# Fitting a minibinder to phosphoglycerate mutase

This site on phosphoglycerate mutase from Alphaproteobacteria mixes charged, polar and nonpolar groups. A binder that covers it displaces water, which is favorable over greasy surfaces but costly wherever a polar group is left without a partner. Which side chains strike the balance?

Target sequence: MTTTFLLIRHAAHIHLDRVFSGRMPEVPLSETGREQARRLATSLSPEPIGRVIASPLDRTRETAQAIADTHGLAVETDRSLREIDLGDWTGRTLDGFGDDPEWRAWNTQRGTARIPGGETMAEATGRIVGLLNRLAHEPADATIAIVSHSDMIRGAVAHVLGLPLDNLLRFDIHPASVTRVVWGDWGAKLTSLNERGGA

Starting minibinder, 77 residues: MTVQEFVAEHPEVRRVYEEATAEAKREHSTRALRAAKREVERMAREGNYTPAERRHALRVAEALQGDIWPVDYLKSQ

Predicted complex (target, then binder):
Amino acid sequence: MTTTFLLIRHAAHIHLDRVFSGRMPEVPLSETGREQARRLATSLSPEPIGRVIASPLDRTRETAQAIADTHGLAVETDRSLREIDLGDWTGRTLDGFGDDPEWRAWNTQRGTARIPGGETMAEATGRIVGLLNRLAHEPADATIAIVSHSDMIRGAVAHVLGLPLDNLLRFDIHPASVTRVVWGDWGAKLTSLNERGGA
Amino acid sequence: MTVQEFVAEHPEVRRVYEEATAEAKREHSTRALRAAKREVERMAREGNYTPAERRHALRVAEALQGDIWPVDYLKSQ
């Protein structure tokens, strides 16, 4: 029994490259993001997707809806797919950190640092890995589209590969990208990383 | 020679670092940081440096990598 997960980062949102959005409410896709979501949905139309499960944030639901529409599916939501909790850093721009030692620790010791008022990478990783494990034990040979956020997908990939969490930025996860993982009782295998489905 | 003495004697390395860092903040892009890192690594490899100077130049390249990660992290959000 195996399950194929398509780990999908939401398409571009209105704050991309400007603000640490985290779990901010009311951050929808940009016009570019909506174009990416349409291209992504077209590229995935031949895939035998049986479920679409998304983070409940606006940008992930909007991306998921495009995919679900082309497959005649409803979008399910799961809070465990929400972006890492950025805590006190939510809404900041890059200039807003200065020489903050907690920020430096986060960017150099990501595997152990805690975001002030937020999560660690281990906690975020635990949420998505827990969900994928549960879904893989449900009775079906299924392909499931999981629409989430960059840190969540990076955590899942690191788990599958045994990659230290300090090294999560050694690969890219672009907006509207697809990362494929096959999951079963034997473990999990990364079969593709950061495909440019809608990018 | 100390790292401080190296930086004082090699203002072109310092300027490459400062210009790339300023552009990255302004543009939210790693392009200039990566180019600067490659240039400093080239200076360390091909320059007329002593072994100590080479080690110091490589530390500057490491600092540039440390500046790349926060910009990459912003783009991941």

All structures and binding outcomes here come from evaluating computer models, and none is measured. Each trial mutates the current lead, initially the starting design, which has no reliably modelled position on the target. Residues belong to the binder unless assigned to the target.

## Trial 1: L74M

L74, in helix 4, has no dependable contacts and becomes a more flexible methionine. How does this variant bind compared with the current lead?

Prediction: It binds about as the lead does. Its placement stays uncertain, and the mutation is set aside.

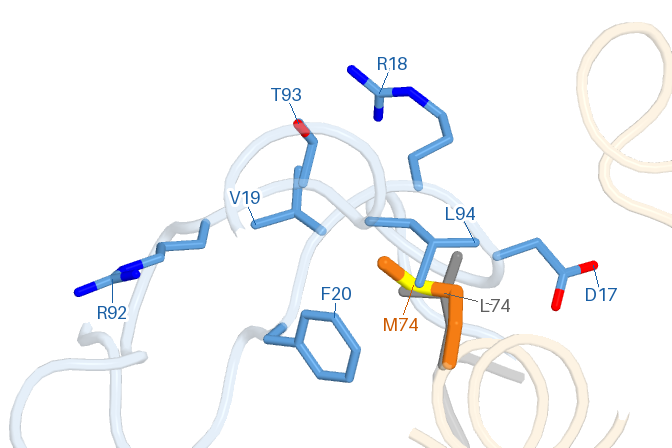
L74M, with the old side chain gray, the new one orange, and target residues including F20 and L94 blue. Each close-up shows one of several predicted models, with close polar atoms joined by dashes; only those that persist from model to model count as bonds in the text.

## Trial 2: A32S

Serine adds a hydroxyl to A32, a helix 3 residue with no established target partner. Should this variant bind worse than the current lead?

Prediction: No, about the same. No clear binding arrangement emerges, and alanine stays.

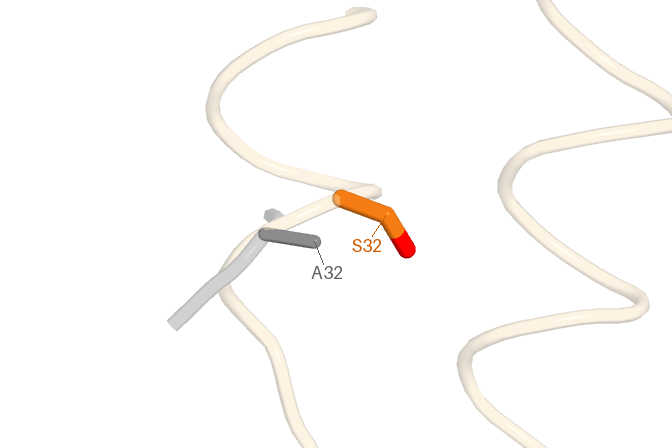
A32S, with no target residue near enough to draw.

## Trial 3: S76G

S76, late in helix 4 and without assignable contacts, loses its side chain. Does S76G raise affinity?

Prediction: No, affinity is essentially unchanged. Glycine allows more backbone motion, but the binder's position remains unresolved and the lead stands.

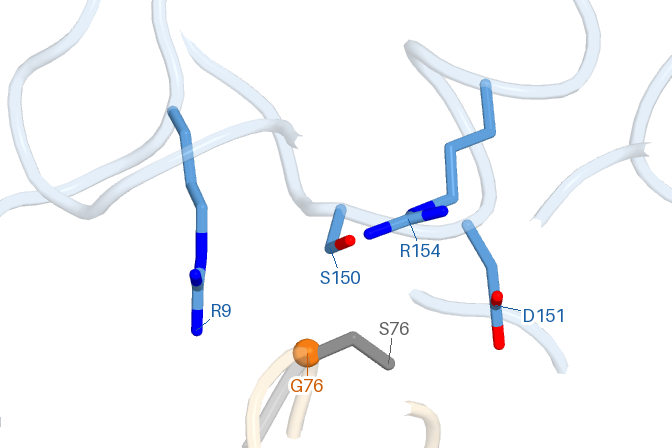
S76G near target R9, S150, D151 and R154.

## Trial 4: H28G and W69D

Loop residue H28 becomes glycine, and W69 in helix 4 becomes aspartate. Neither original ring has a known partner. Does the pair weaken or strengthen binding?

Prediction: It weakens binding and is dropped. Both new residues offer less surface for packing, but without a trustworthy complex the cause stays open.

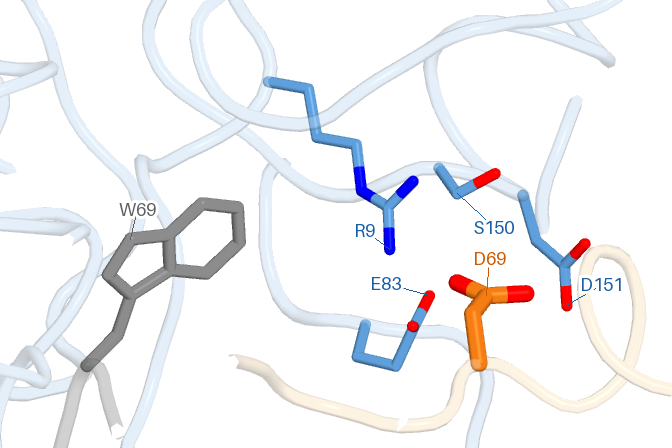
W69D near target R9, E83 and D151, with the old binder laid onto the new pose.

## Trial 5: K75R and Q77V

Arginine preserves the charge of K75 in helix 4, while valine replaces the polar terminal Q77. The original contacts are undetermined. Would this binder hold the target more firmly?

Prediction: No, less firmly. There are no reliable contacts to explain why, and neither mutation is kept.

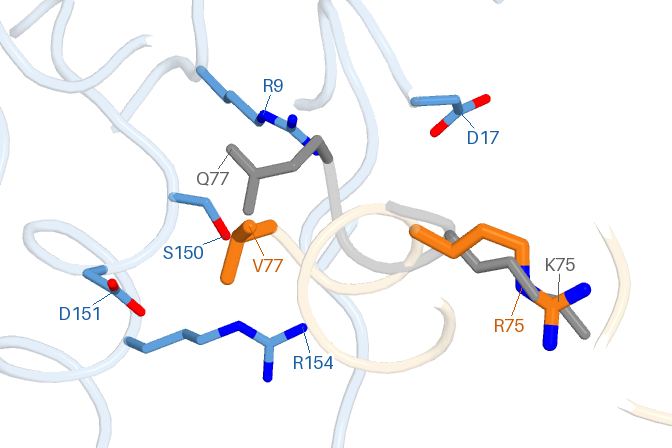
K75R and Q77V near target R9, D17 and D151, with the old binder laid onto the new pose.

## Trial 6: K25I and Y73N

K25 in helix 2 becomes nonpolar isoleucine, and Y73 in helix 4 becomes small, polar asparagine. Neither starts with defined contacts. Tighter or looser binding?

Prediction: Looser, so the lead stands. The variant cannot be placed with confidence, and the two effects cannot be separated.

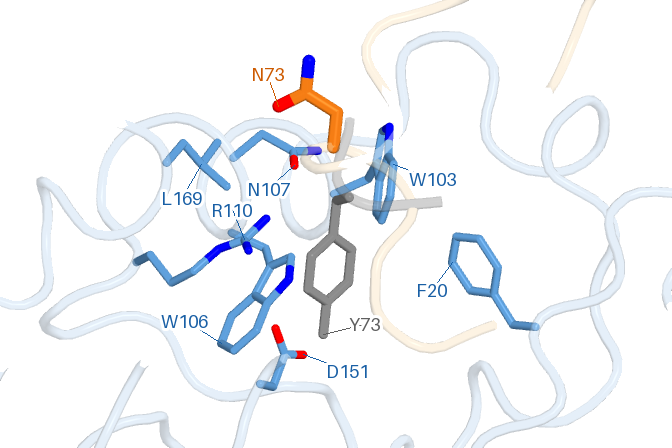
Y73N among target residues including F20, W103, W106 and D151.

## Trial 7: Q77D

Q77, whose partners are undetermined, becomes a shorter, negatively charged aspartate. How does binding compare with that of the current lead?

Prediction: It is weaker, and glutamine stays. Either the charge or the shorter reach could matter, but the unsettled model cannot say which.

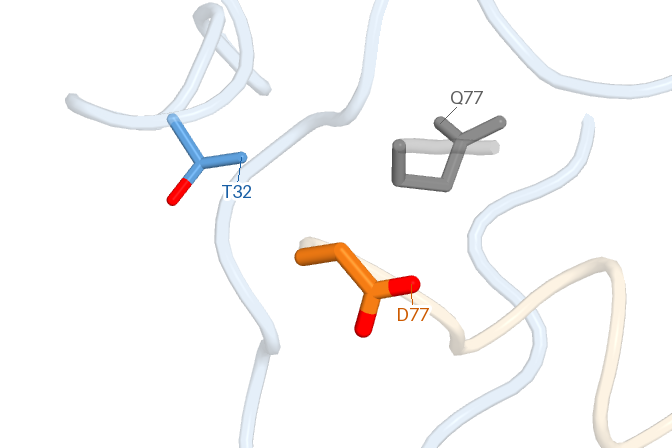
Q77D near target T32, with the old binder laid onto the new pose.

## Trial 8: K25Y and L74F

Aromatic residues replace K25 in helix 2 and L74 in helix 4, neither of which has dependable contacts. Should this variant bind worse?

Prediction: Yes, worse than the current lead. It finds no definite position that would explain the loss, and both mutations are discarded.

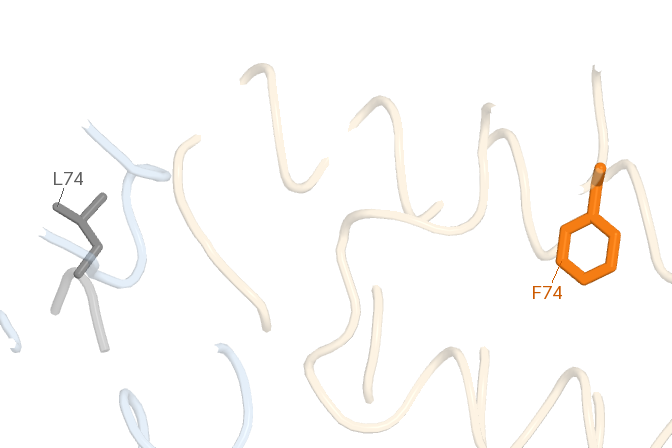
L74F, with the old binder laid onto the new pose and no target residue close enough to draw.

## Trial 9: P70M and L74M

P70 and L74, one turn apart in helix 4 and without established partners, both become methionine. Does the pair raise affinity?

Prediction: Yes, affinity improves greatly, and this becomes the current lead. The binder now has a well-defined position. M70 rests against target F20, T93, L94, F97 and W103, while M74 covers target D17 through F20, T93 and L94.

Since L74M alone makes little difference, P70M appears decisive. Proline lacks a backbone NH and can distort a helix, so methionine may both regularize helix 4 and supply a pliable nonpolar chain that fits among the target's rings.

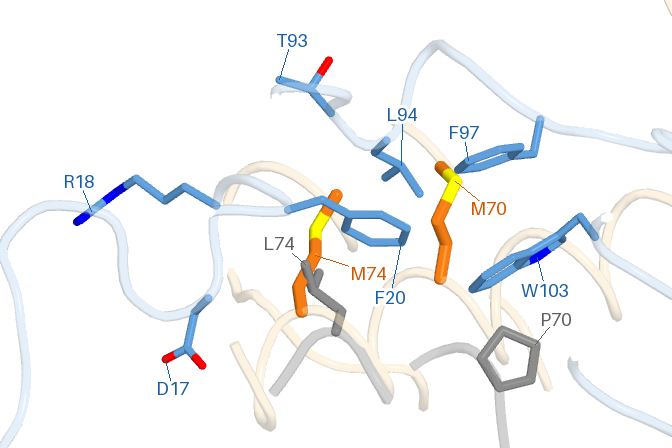
P70M and L74M with target residues including F20, L94, F97 and W103.

## Trial 10: Y73R and Q77V

Y73 nestles against target F20, L86, W103 and W106 and hydrogen-bonds to target D151. Q77 touches target L86 and makes backbone-mediated hydrogen bonds with target H13 and G22. Does changing them to arginine and valine weaken or strengthen binding?

Prediction: It weakens binding greatly, and the pair is rejected. The defined arrangement is lost. Arginine may put charge into largely nonpolar surroundings, and valine lacks glutamine's hydrogen-bonding amide, so either could contribute.

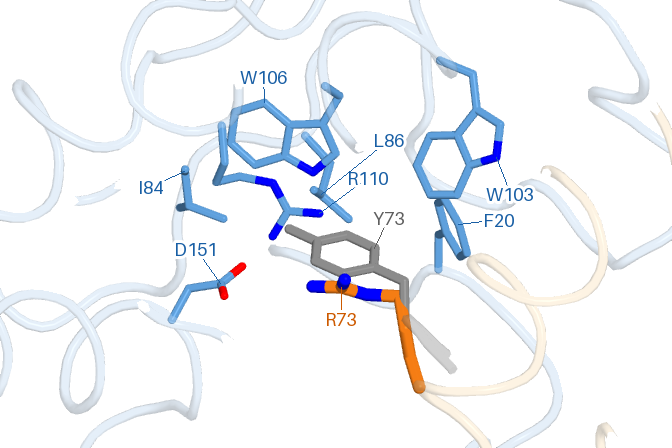
Y73R laid onto the earlier design's pose, near target F20, W103, W106 and D151.

## Trial 11: K25R and G66Y

K25 lies against target L94 and forms a salt bridge with target D95. In helix 4, the backbone of G66 hydrogen-bonds to target W103. Would arginine and tyrosine, respectively, give a firmer hold?

Prediction: No, a less firm one, so the lead stands. R25 bonds to the backbone of target L94 but lacks the salt bridge. Y66 keeps the backbone bond, contacts target G98 through D100 and W103, and hydrogen-bonds to target R104.

Target F97 gains contact with binder V3, V7 and Y17 but loses M70, and other packing by A63 and Q77 disappears. The added contacts may not repay those displaced.

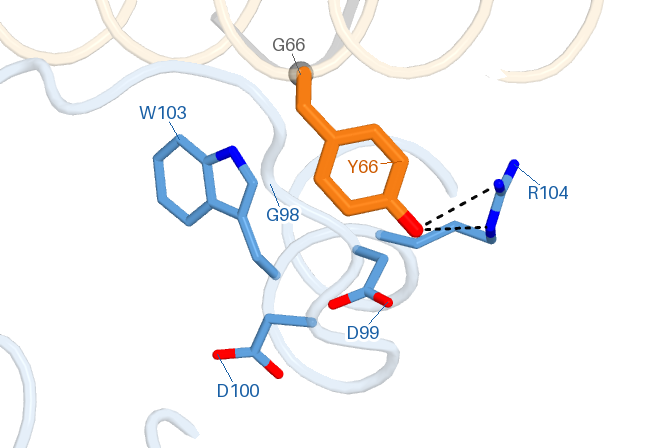
G66Y beside target G98, D99, D100, W103 and R104.

## Trial 12: D67S and M74L

D67, in helix 4, leans on target L94 and becomes serine. M74, spanning target D17 through F20, T93 and L94, returns to leucine. Tighter or looser?

Prediction: Neither, really, and the lead is retained. S67 only grazes target L94, L74 keeps just target D17 through F20, and Y73 and Q77 lose some contacts. With M70 present, methionine at 74 seems dispensable.

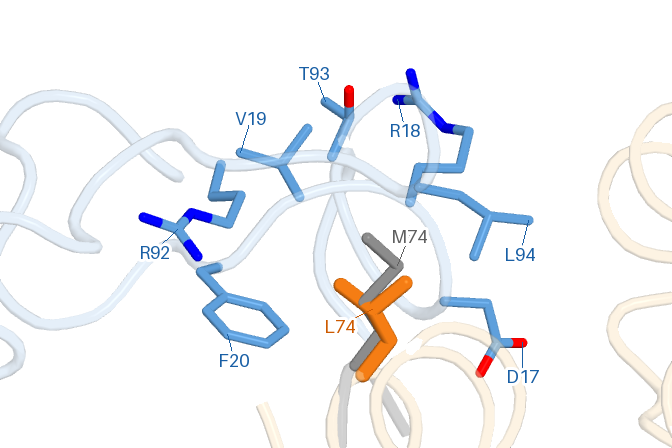
M74L near target D17 through F20 and R92 through L94.

## Trial 13: A24D and Q77R

A24, in helix 2, brushes target L94 and becomes aspartate. Q77, which engages target H13, G22 and L86, becomes arginine. How does this variant compare with the current lead?

Prediction: It binds far more weakly and is dropped. The model no longer places it reliably. A charge beside the target's leucine may be costly, or arginine may fit poorly where glutamine sits.

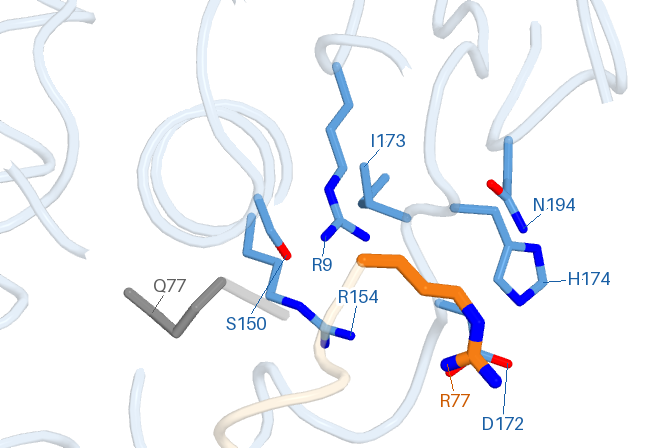
Q77R laid onto the earlier design's pose, near target residues including R9, R154 and D172.

## Trial 14: V3R and M74H

V3, in helix 1, just reaches target D99 and becomes arginine. M74, bridging the target loops around F20 and L94, becomes histidine. Should binding be worse?

Prediction: Yes, worse, and neither mutation is kept. R3 forms a salt bridge with target D99, H74 bonds to the backbone of target V19, and S76 and Q77 gain hydrogen bonds. However, position 74 loses target D17, T93 and L94, and K25 and H28 also lose contacts. The new polar interactions may not cover the cost of shedding water and disturbing this packing.

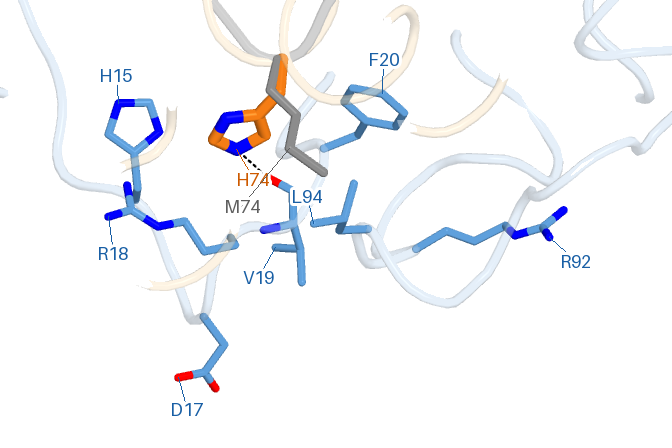
M74H with target residues including H15, R18, V19 and F20.

## Trial 15: W69Y

W69 spreads across target W103, R104, N107 and T108. Does replacing it with tyrosine raise affinity?

Prediction: No, it reduces affinity, so tryptophan stays. Y69 reaches only target W103 and N107, and A63 and V71 lose packing too. The broader double ring probably covers this helical patch better.

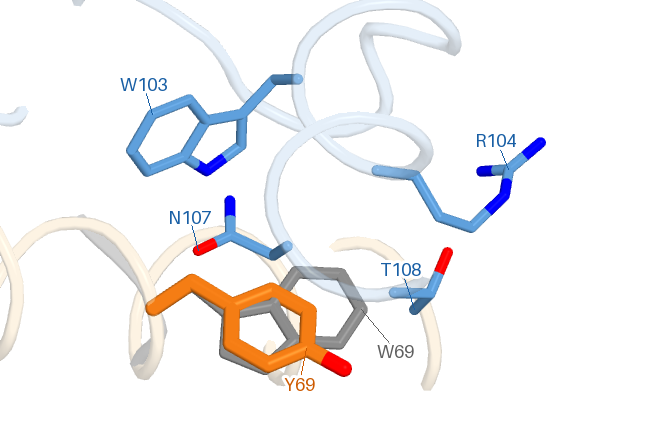
W69Y against target W103, R104, N107 and T108.

## Trial 16: G66V and Q77Y

Valine replaces G66, whose backbone bonds to target W103. Tyrosine replaces Q77, the partner of target H13, G22 and L86. Does this weaken or strengthen binding?

Prediction: It weakens binding sharply, and the lead stands. No dependable complex remains. Both mutations add bulk at hydrogen-bonding positions, so crowding is plausible, though neither can be singled out.

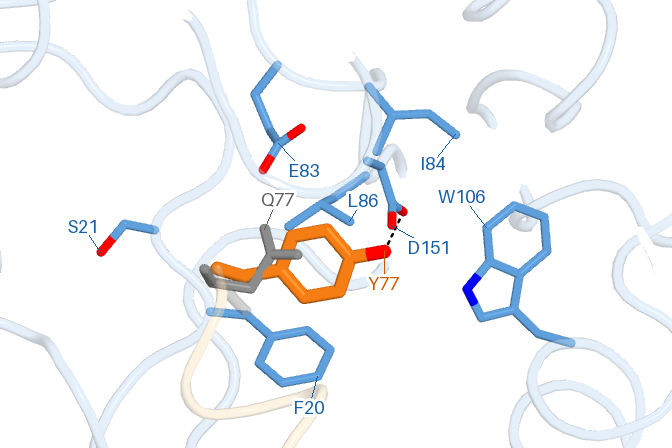
Q77Y among target residues including F20, E83, L86 and W106.

## Trial 17: T21I

T21, in helix 2, makes only glancing contact with target L94. Would isoleucine, also branched but larger and nonpolar, hold the target more firmly?

Prediction: Yes, more firmly, and T21I joins the current lead. I21 now sits against target L94. Y17 and K25 gain hydrogen bonds to the backbones of target G96 and L94, respectively, while A63 shifts from target G98 to D99. Better burial of the target's leucine is the likely reason.

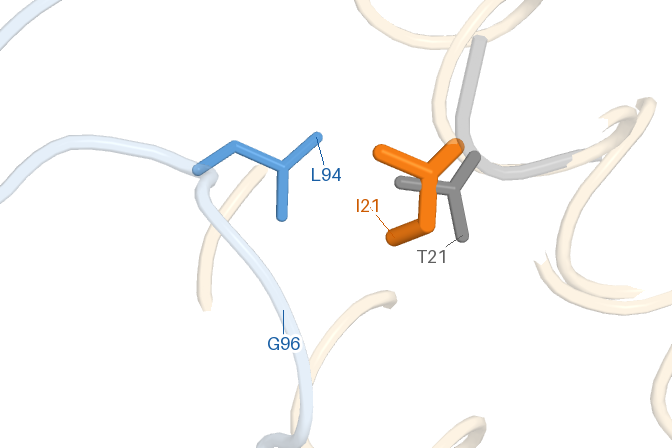
T21I beside target L94 and G96.

## Trial 18: Q4R and A52E

Q4, in helix 1, rests on target F97 and becomes arginine. A52, in helix 4, has no consistent target contact and becomes glutamate. Tighter or looser?

Prediction: Tighter, and both are carried forward. R4 still lies against target F97, and E52 finds no steady partner. I21 gains contact with target G96, and D67 bonds to the backbone of target F97, while Y17 loses its bond to target G96 and K25 its salt bridge.

Arginine's flat, charged end can favor an aromatic ring, but these contacts do not reveal which mutation helps.

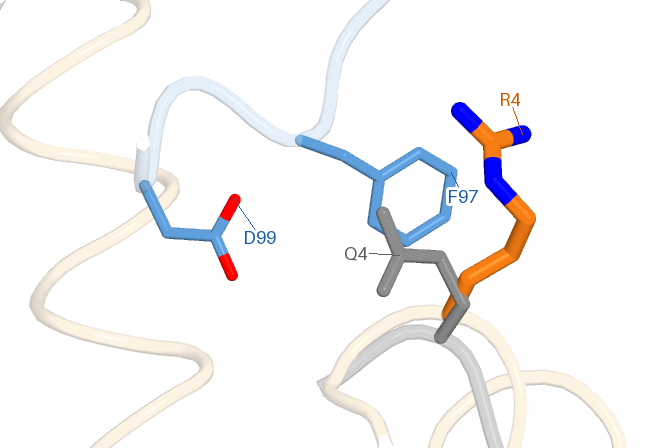
Q4R near target F97 and D99.

## The design with Q4R, T21I, A52E, P70M and L74M

The lead from trial 18 is the best overall. Its interface is modelled with confidence, and it is predicted to bind far better than the starting design.

Final sequence: MTVREFVAEHPEVRRVYEEAIAEAKREHSTRALRAAKREVERMAREGNYTPEERRHALRVAEALQGDIWMVDYMKSQ

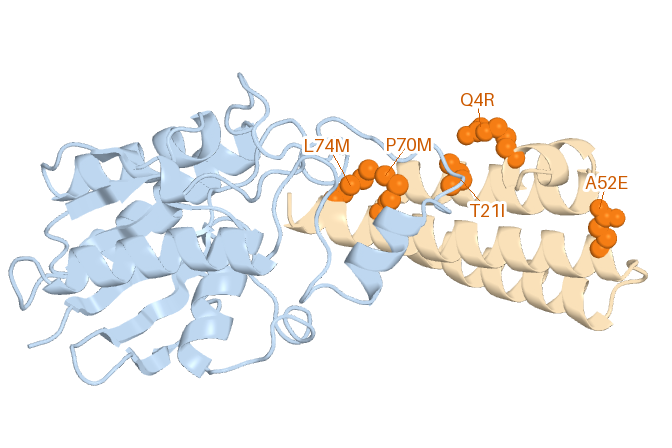
The whole final complex, with the target pale blue, the binder pale orange and the mutated side chains as orange spheres.

## What this target wants from a binder

The predictions favor an interface built on helix 4. The strongest case is for methionine in place of proline at 70, ending up against target F20, R92, L94 and W103. Beside it, they favor tryptophan over tyrosine at 69, while Y73 offers a ring to the target's aromatics and a hydrogen bond to target D151. Position 74 appears to accept either methionine or leucine.

Along the target loop carrying L94 and F97, the predictions favor nonpolar isoleucine at binder position 21, with V3, R4, V7, Y17 and K25 supplying further packing. R4 and E52 are supported only as a pair. At the terminus, glutamine is the safest choice: every variant replacing Q77 is predicted to bind worse, although most carry a second mutation.

Paired mutations also suggest avoiding bulk at 66, charge or a small polar residue at 73, and rings at 74. Overall, the predictions favor snug nonpolar packing flanked by hydrogen bonds, and they do not reward extra contacts that come at the expense of that fit.